Biochemist: The target is a DUF4268 domain-containing protein from Flavobacteriales, possibly just one domain of it: MERISNDIQVLMNAVELKVENFELKSGEKIIAYLSEFPTISGFPYKIILVEASDGNIHSKFRQWDTSYNISQWTHGIYNLDRLKIIIDEKILSIADQTILKNELSKLTQIKLPESIRDEKAMILDGSKWKFGISLANKNVDYVWTASTEKINLFVPIIELIRKQYLDRI

The starting design is a 77-residue minibinder: RRRNRFDGMSRLNVILYALFALLAAKAQGDDSEDARELKRFVRRVARDFVRGRATDEMFDDLRDMLDEFVRDRERRR

Predicted starting complex, target first:
Amino acid sequence: MERISNDIQVLMNAVELKVENFELKSGEKIIAYLSEFPTISGFPYKIILVEASDGNIHSKFRQWDTSYNISQWTHGIYNLDRLKIIIDEKILSIADQTILKNELSKLTQIKLPESIRDEKAMILDGSKWKFGISLANKNVDYVWTASTEKINLFVPIIELIRKQYLDRI
Amino acid sequence: RRRNRFDGMSRLNVILYALFALLAAKAQGDDSEDARELKRFVRRVARDFVRGRATDEMFDDLRDMLDEFVRDRERRR
Repeated sequence: MERISNDIQVLMNAVELKVENFELKSGEKIIAYLSEFPTISGFPYKIILVEASDGNIHSKFRQWDTSYNISQWTHGIYNLDRLKIIIDEKILSIADQTILKNELSKLTQIKLPESIRDEKAMILDGSKWKFGISLANKNVDYVWTASTEKINLFVPIIELIRKQYLDRI
Repeated sequence: RRRNRFDGMSRLNVILYALFALLAAKAQGDDSEDARELKRFVRRVARDFVRGRATDEMFDDLRDMLDEFVRDRERRR
């Protein structure tokens, strides 16, 4: 038996990439993203918001189909190429697009945190969160595991993103 | 109680790691009793996990069993 732990880590990374790897159409630009990687329960997912060339904002969704993939494995059928990812895409309602644009505009006018605290959680819900936005003259990306007041500034956008796929997450 | 490599790993990742460890062992022709035990146990834990019924105790037991499984194979070289 050769280097089993290294081979396993390569496979684990490949599974993670299946959730994070989005295809963009020509002219699409990512304006925000949110991902949640639960440590206790739930199924990892990522959501991006993109602006299409026509100016409409789309949400795109990828989630590990845990029930299907685990069921295949418990029956002795597992193939990394057959890993099922739930994929979806929607155009945001005009109301949601307006809310998003207003919230992004507010954020361009204030000083944003350089980082959100990334140290271990203070015994809270077990999720690793990643969130980012692209503003007119800067991009910001945040990672956290514990709830913190620093994310309050972004809650309206985070909730708007999650709202698009509440039936799945 | 004793630290093992899977402490702090998410429940889903522990299940996936066990899956990959069993697949690697199977590829080497491993049909040992501890491989069969790990296979039975992880299948049970995985079913409860998908159904929202898994407990911390189940996963602590799985982490311990998986840690010993992997360490035993690493010692054999």

What does the site look like?

Structural biologist: It includes the target's helical stretches from Arg3 to Met12 and Thr66 to His75, with loops around Phe43, Tyr78 and Asp125. All structures and binding outcomes here are computational estimates, and none has been measured. The starting design has no reliable placement on the target. Each step is compared with the template, the best design so far.

Biochemist: Is predicted binding lower or higher with leucine in place of the binder's Ala24?

Structural biologist: Much higher. The binder now has a defined pose, with Leu24, in its first helix, against the target's Ile4, Asp7, Ile8 and Leu11. The larger side chain probably gives this mostly hydrophobic patch an anchor that alanine cannot. This becomes the template.

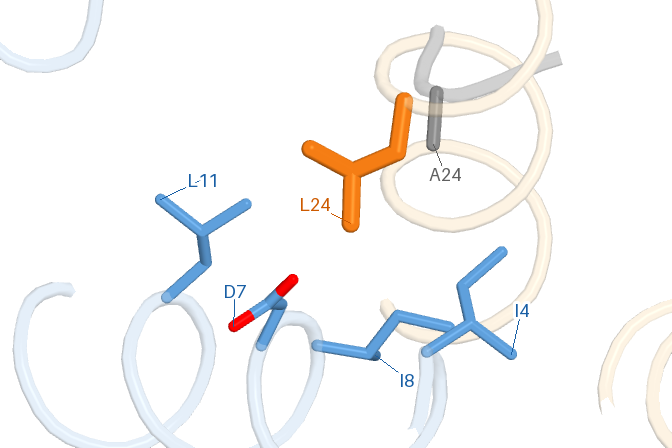
Leucine in place of Ala24, with the old side chain gray, the new one orange and the target's Ile4, Asp7, Ile8 and Leu11 blue. Here and below, any dashes link polar atoms that lie close in one sampled model; some don't hold up in repeat predictions, and the text doesn't count them.

Biochemist: True or false: with tryptophan in place of Phe49, the variant and template bind about equally?

Structural biologist: False; the variant is predicted to bind worse. Phe49, in the binder's second helix, only grazes the target's Ile40, Ser41 and Thr66. Tryptophan rests on Thr66 and hydrogen-bonds to the Ile40 backbone. These contacts don't explain the loss, and Phe49 stays.

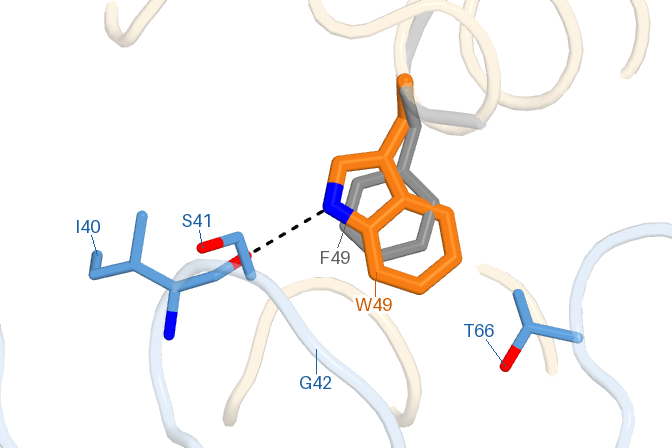
Tryptophan in place of Phe49, near the target's Ile40, Ser41, Gly42 and Thr66.

Biochemist: Is threonine in place of the binder's Val50 likely to strengthen binding?

Structural biologist: No, the prediction is neutral. Valine, in the second helix, lies against the target's Ser67 and Ile70. Threonine retains only Ile70, but its similar branched shape may be enough. The template keeps valine.

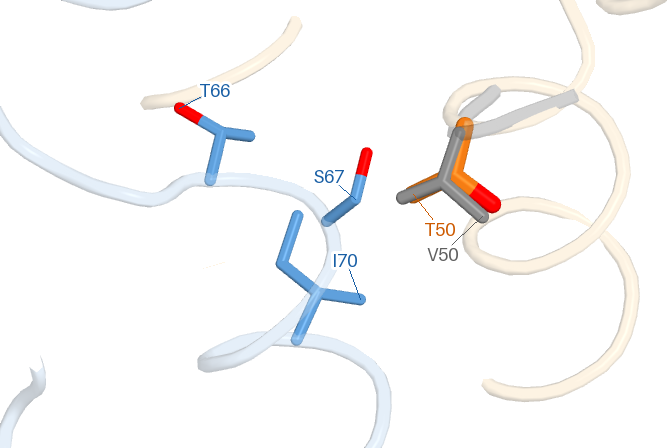
Threonine in place of Val50, near the target's Thr66, Ser67 and Ile70.

Biochemist: Does computed binding fall or rise with phenylalanine in place of Tyr17?

Structural biologist: It falls. Both rings reach from the binder's first helix to the target's Ile8 and Met12, and phenylalanine adds Ser5. The hydroxyl may suit a partly exposed position, but no lost hydrogen bond accounts for the result. Tyr17 stays.

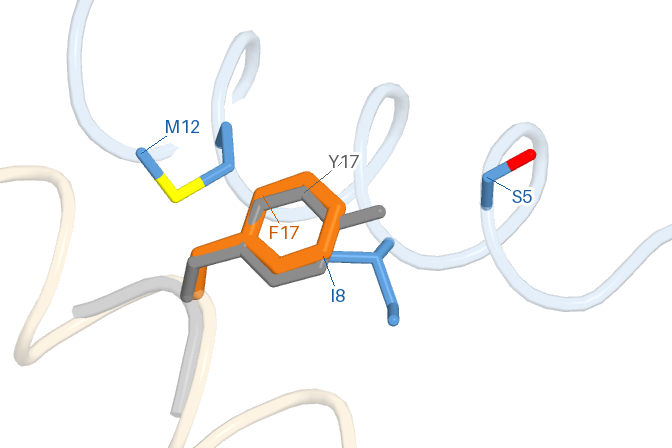
Phenylalanine in place of Tyr17, beside the target's Ser5, Ile8 and Met12.

Biochemist: Suppose I claim that arginine in place of Leu23 leaves binding about equal. True or false?

Structural biologist: False; modelled binding improves. Leucine, in the first helix, leans on the target's Tyr78. Arginine preserves that contact and adds a salt bridge to the target's Asp7. The pose shifts too: binder Ser10 and Arg11 leave target Thr39 and Ile40, Ser10 forms a backbone hydrogen bond with target Leu124, and binder Leu12 and Ile15 gain target Trp64 and Ile70, respectively. The charge pair plausibly favors this placement. Arg23 joins the template.

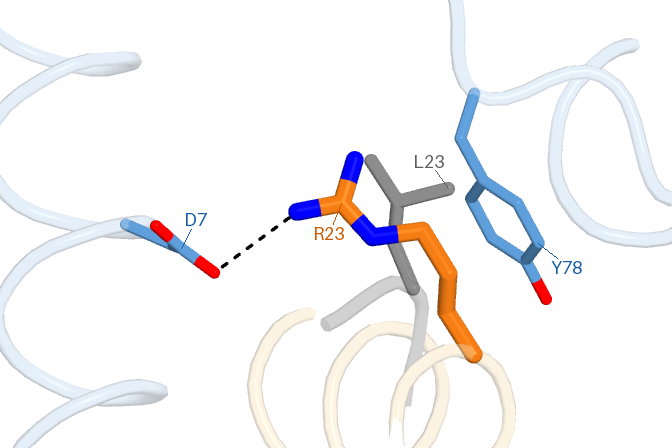
Arginine in place of Leu23, with the target's Asp7 and Tyr78.

Biochemist: Would tryptophan in place of Leu16 be likely to strengthen binding?

Structural biologist: No, it is predicted to weaken it greatly. Leu16, in the first helix, nestles among the target's Ile8, Leu11 and Trp73. Tryptophan keeps Trp73 but trades the others for Met12, Asn69 and Leu83. The binder moves, losing its bond to target Leu124 and its contact with Trp64. The ring is probably too bulky for leucine's space, so leucine stays.

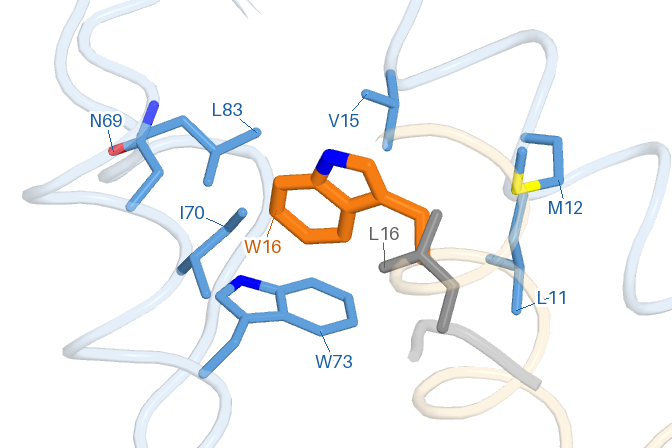
Tryptophan in place of Leu16, among target residues including Leu11, Met12, Asn69, Trp73 and Leu83.

Biochemist: Is expected binding lower or higher with glutamine in place of the binder's Arg73?

Structural biologist: Neither; essentially the same. Neither side chain holds a lasting target contact from this spot in the third helix. Elsewhere, binder Phe49 gains target Ile70 while the bond to target Leu124 disappears. The template is unchanged.

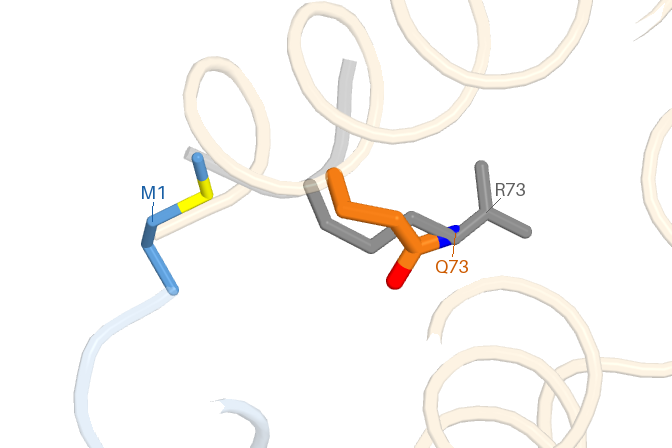
Glutamine in place of Arg73, with the target's Met1.

Biochemist: True or false: valine in place of Arg23 binds about as well as the template?

Structural biologist: False; its predicted binding is worse. Valine still meets the target's Tyr78 but cannot pair with Asp7. Binder Ser10 and Arg11 slide back toward target Thr39, and binder Leu16 loses target Ile8 and Leu11. That supports a role for the salt bridge in setting the pose. Arg23 stays.

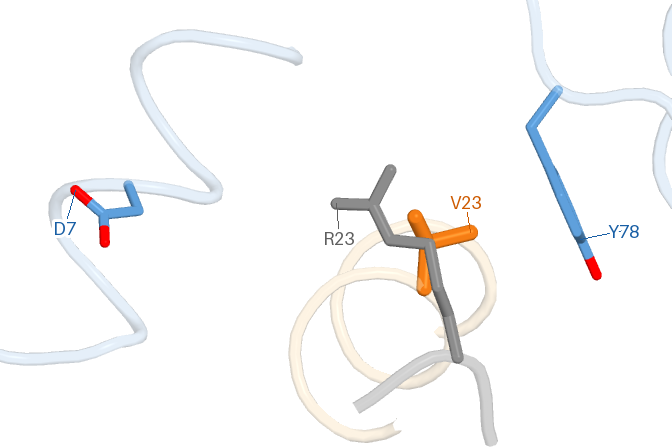
Valine in place of Arg23, with the target's Asp7 and Tyr78.

Biochemist: Is leucine in place of Phe49 likely to help?

Structural biologist: No, computed binding is far weaker. Phenylalanine now just brushes the target's Ser41, while leucine has no consistent contact. Binder Ile15 and Val50 also both lose target Ile70. A ring here may support the neighboring packing more than its own contact suggests. Leucine is not adopted.

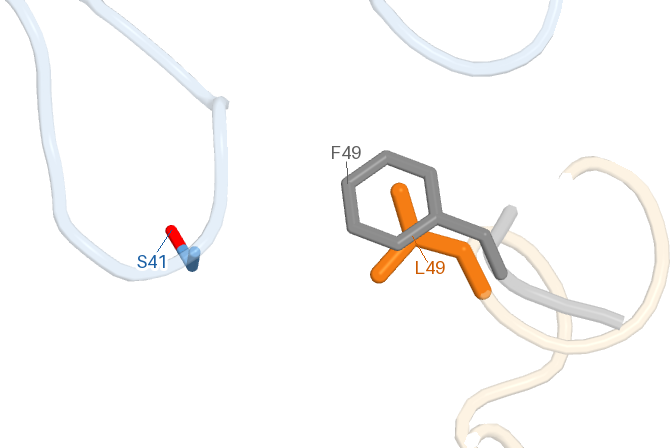
Leucine in place of Phe49, near the target's Ser41.

Biochemist: On the present template, is predicted binding lower or higher with tryptophan in place of Phe49?

Structural biologist: Higher. Where phenylalanine skims the target's Ser41, tryptophan settles against Phe43 and Thr66. Binder Ser10 and Asn13 gain hydrogen bonds to target Asp125, although Ser10 loses target Leu124 and binder Phe20 loses target Ile4. This same mutation was unfavorable before Arg23, the only difference between the two templates, so the shifted pose probably gives the larger ring a better seat. Trp49 is carried forward.

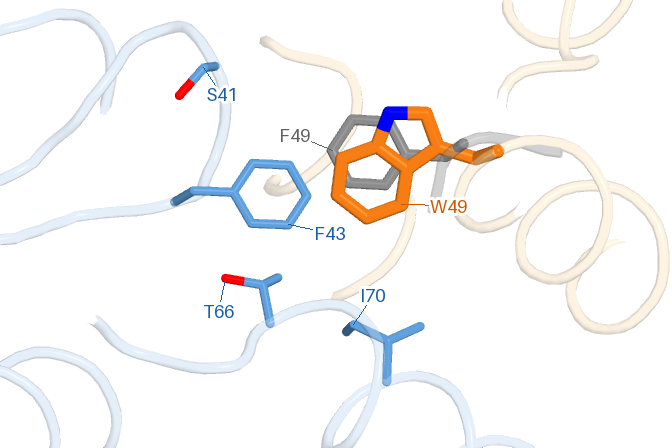
Tryptophan in place of Phe49, near the target's Ser41, Phe43, Thr66 and Ile70.

Biochemist: My claim is that aspartate in place of Glu37 leaves binding about equal. True or false?

Structural biologist: True, according to the prediction. This second-helix position has no persistent target contact with either residue, and the mutation preserves the charge. The template keeps Glu37.

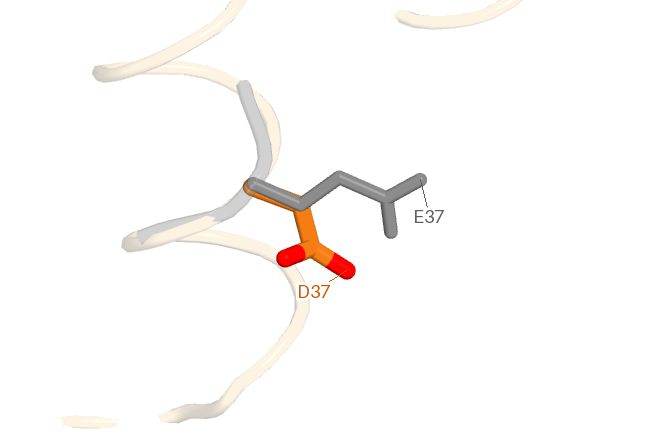
Aspartate in place of Glu37, with no target residue close enough to be drawn.

Biochemist: Is valine in place of the binder's Ile15 likely to strengthen binding?

Structural biologist: No, it is expected to weaken it. Both residues reach the target's Ile70 from the first helix. With valine, binder Leu12 loses Ile70, though binder Leu19 gains target Trp73. One carbon fewer may loosen the packing around Ile70. Isoleucine stays.

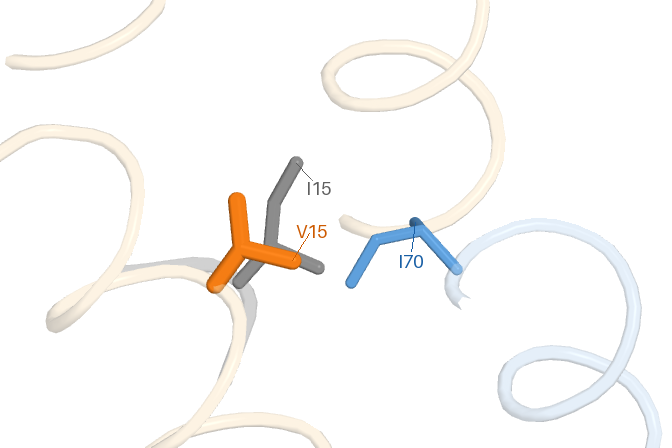
Valine in place of Ile15, against the target's Ile70.

Biochemist: Does modelled binding go down or up with phenylalanine in place of Met9?

Structural biologist: Down. Either side chain only grazes the target's Asp125 from the binder's loop. With phenylalanine, however, neighboring Ser10 loses its hydrogen bonds to Asp125, and binder Asn13 no longer rests against it. The rigid ring may disturb the loop's alignment. Met9 stays.

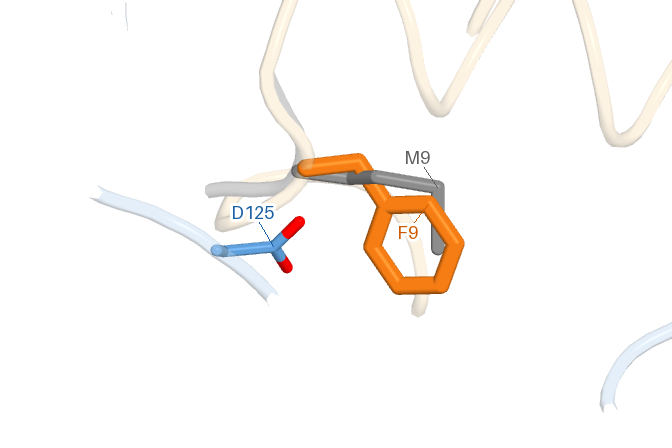
Phenylalanine in place of Met9, near the target's Asp125.

Biochemist: True or false: glutamine in place of Ala46 binds about as well as the template?

Structural biologist: False; it is predicted to bind far worse. Alanine, in the second helix, lightly touches the target's Ile70 and Thr74. Glutamine makes fuller contact with both, but probably crowds a tight space and puts a polar amide beside a hydrophobic side chain. Ala46 stays.

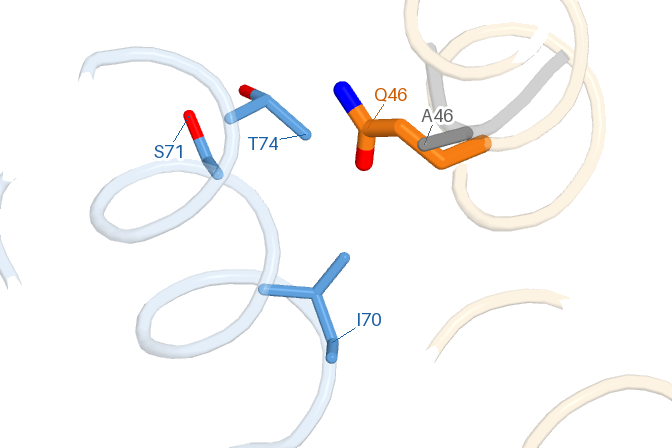
Glutamine in place of Ala46, beside the target's Ile70, Ser71 and Thr74.

Biochemist: Is glutamine in place of Ala21 likely to strengthen binding?

Structural biologist: No, predicted binding drops sharply. Alanine, in the first helix, just reaches the target's Ile4. With glutamine, the binder has no dependable pose, so there are no new contacts to interpret. A long polar side chain may obstruct the close approach of the helices. Alanine stays.

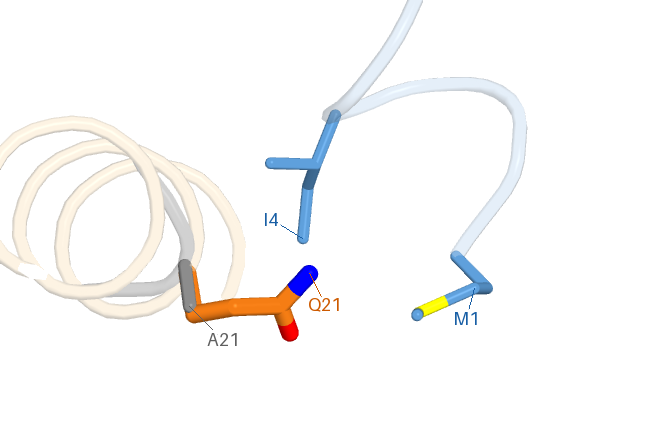
Glutamine in place of Ala21, with the variant laid onto the template's pose near the target's Met1 and Ile4.

Biochemist: Is computed binding lower or higher with methionine in place of Arg23?

Structural biologist: Much lower. Methionine keeps the target's Tyr78 but loses the Asp7 salt bridge. Binder Ser10 and Arg11 return toward target Thr39, and Ser10 gives up target Asp125. Leucine, valine and methionine all touch Tyr78, so arginine's charge is the likeliest source of its advantage. Arg23 stays.

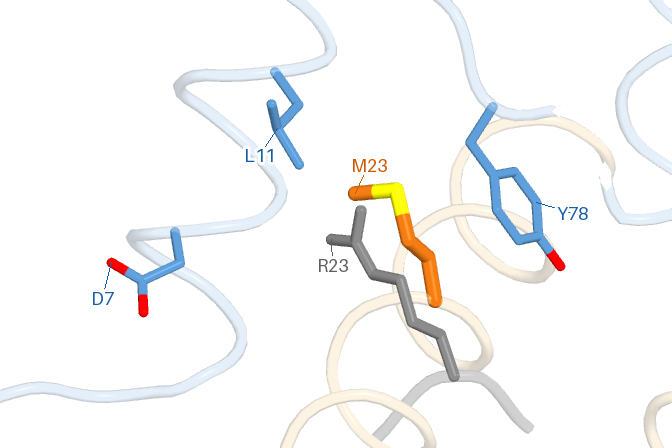
Methionine in place of Arg23, with the target's Asp7, Leu11 and Tyr78.

Biochemist: Which design is best overall?

Structural biologist: The one carrying Arg23, Leu24 and Trp49. It has a confidently modelled interface and far better predicted binding than the start: RRRNRFDGMSRLNVILYALFALRLAKAQGDDSEDARELKRFVRRVARDWVRGRATDEMFDDLRDMLDEFVRDRERRR

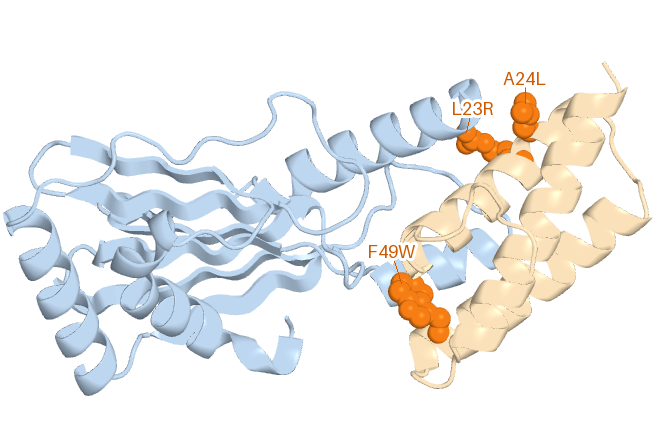
The final complex, with the target pale blue, the binder pale orange and side chains that differ from the start as orange spheres.

Biochemist: What does this target want from a binder?

Structural biologist: The predictions favor a hydrophobic helical face with well-placed polar partners. On the binder, Leu16, Tyr17, Phe20 and Leu24 together cover the target's Ile4, Ile8 and Leu11, while Leu12 and Ile15 meet its Ile70. Position 23 favors arginine, which pairs with target Asp7 while resting on Tyr78. Binder Ser10 and Asn13 hydrogen-bond to target Asp125, and binder Arg43 to the backbone of target Thr74, though these three positions and Leu12 and Phe20 were never varied. Position 49 favors an aromatic ring, with tryptophan against target Phe43 and Thr66 preferred once Arg23 is present.

The predictions argue against replacing the binder's small Ala21 or Ala46 with glutamine, enlarging Leu16 to tryptophan, shortening Ile15, removing Tyr17's hydroxyl, putting phenylalanine at 9 or losing the charge at 23. They tolerate threonine at 50 and the mutations tried at 37 and 73, which make no regular contact with the target.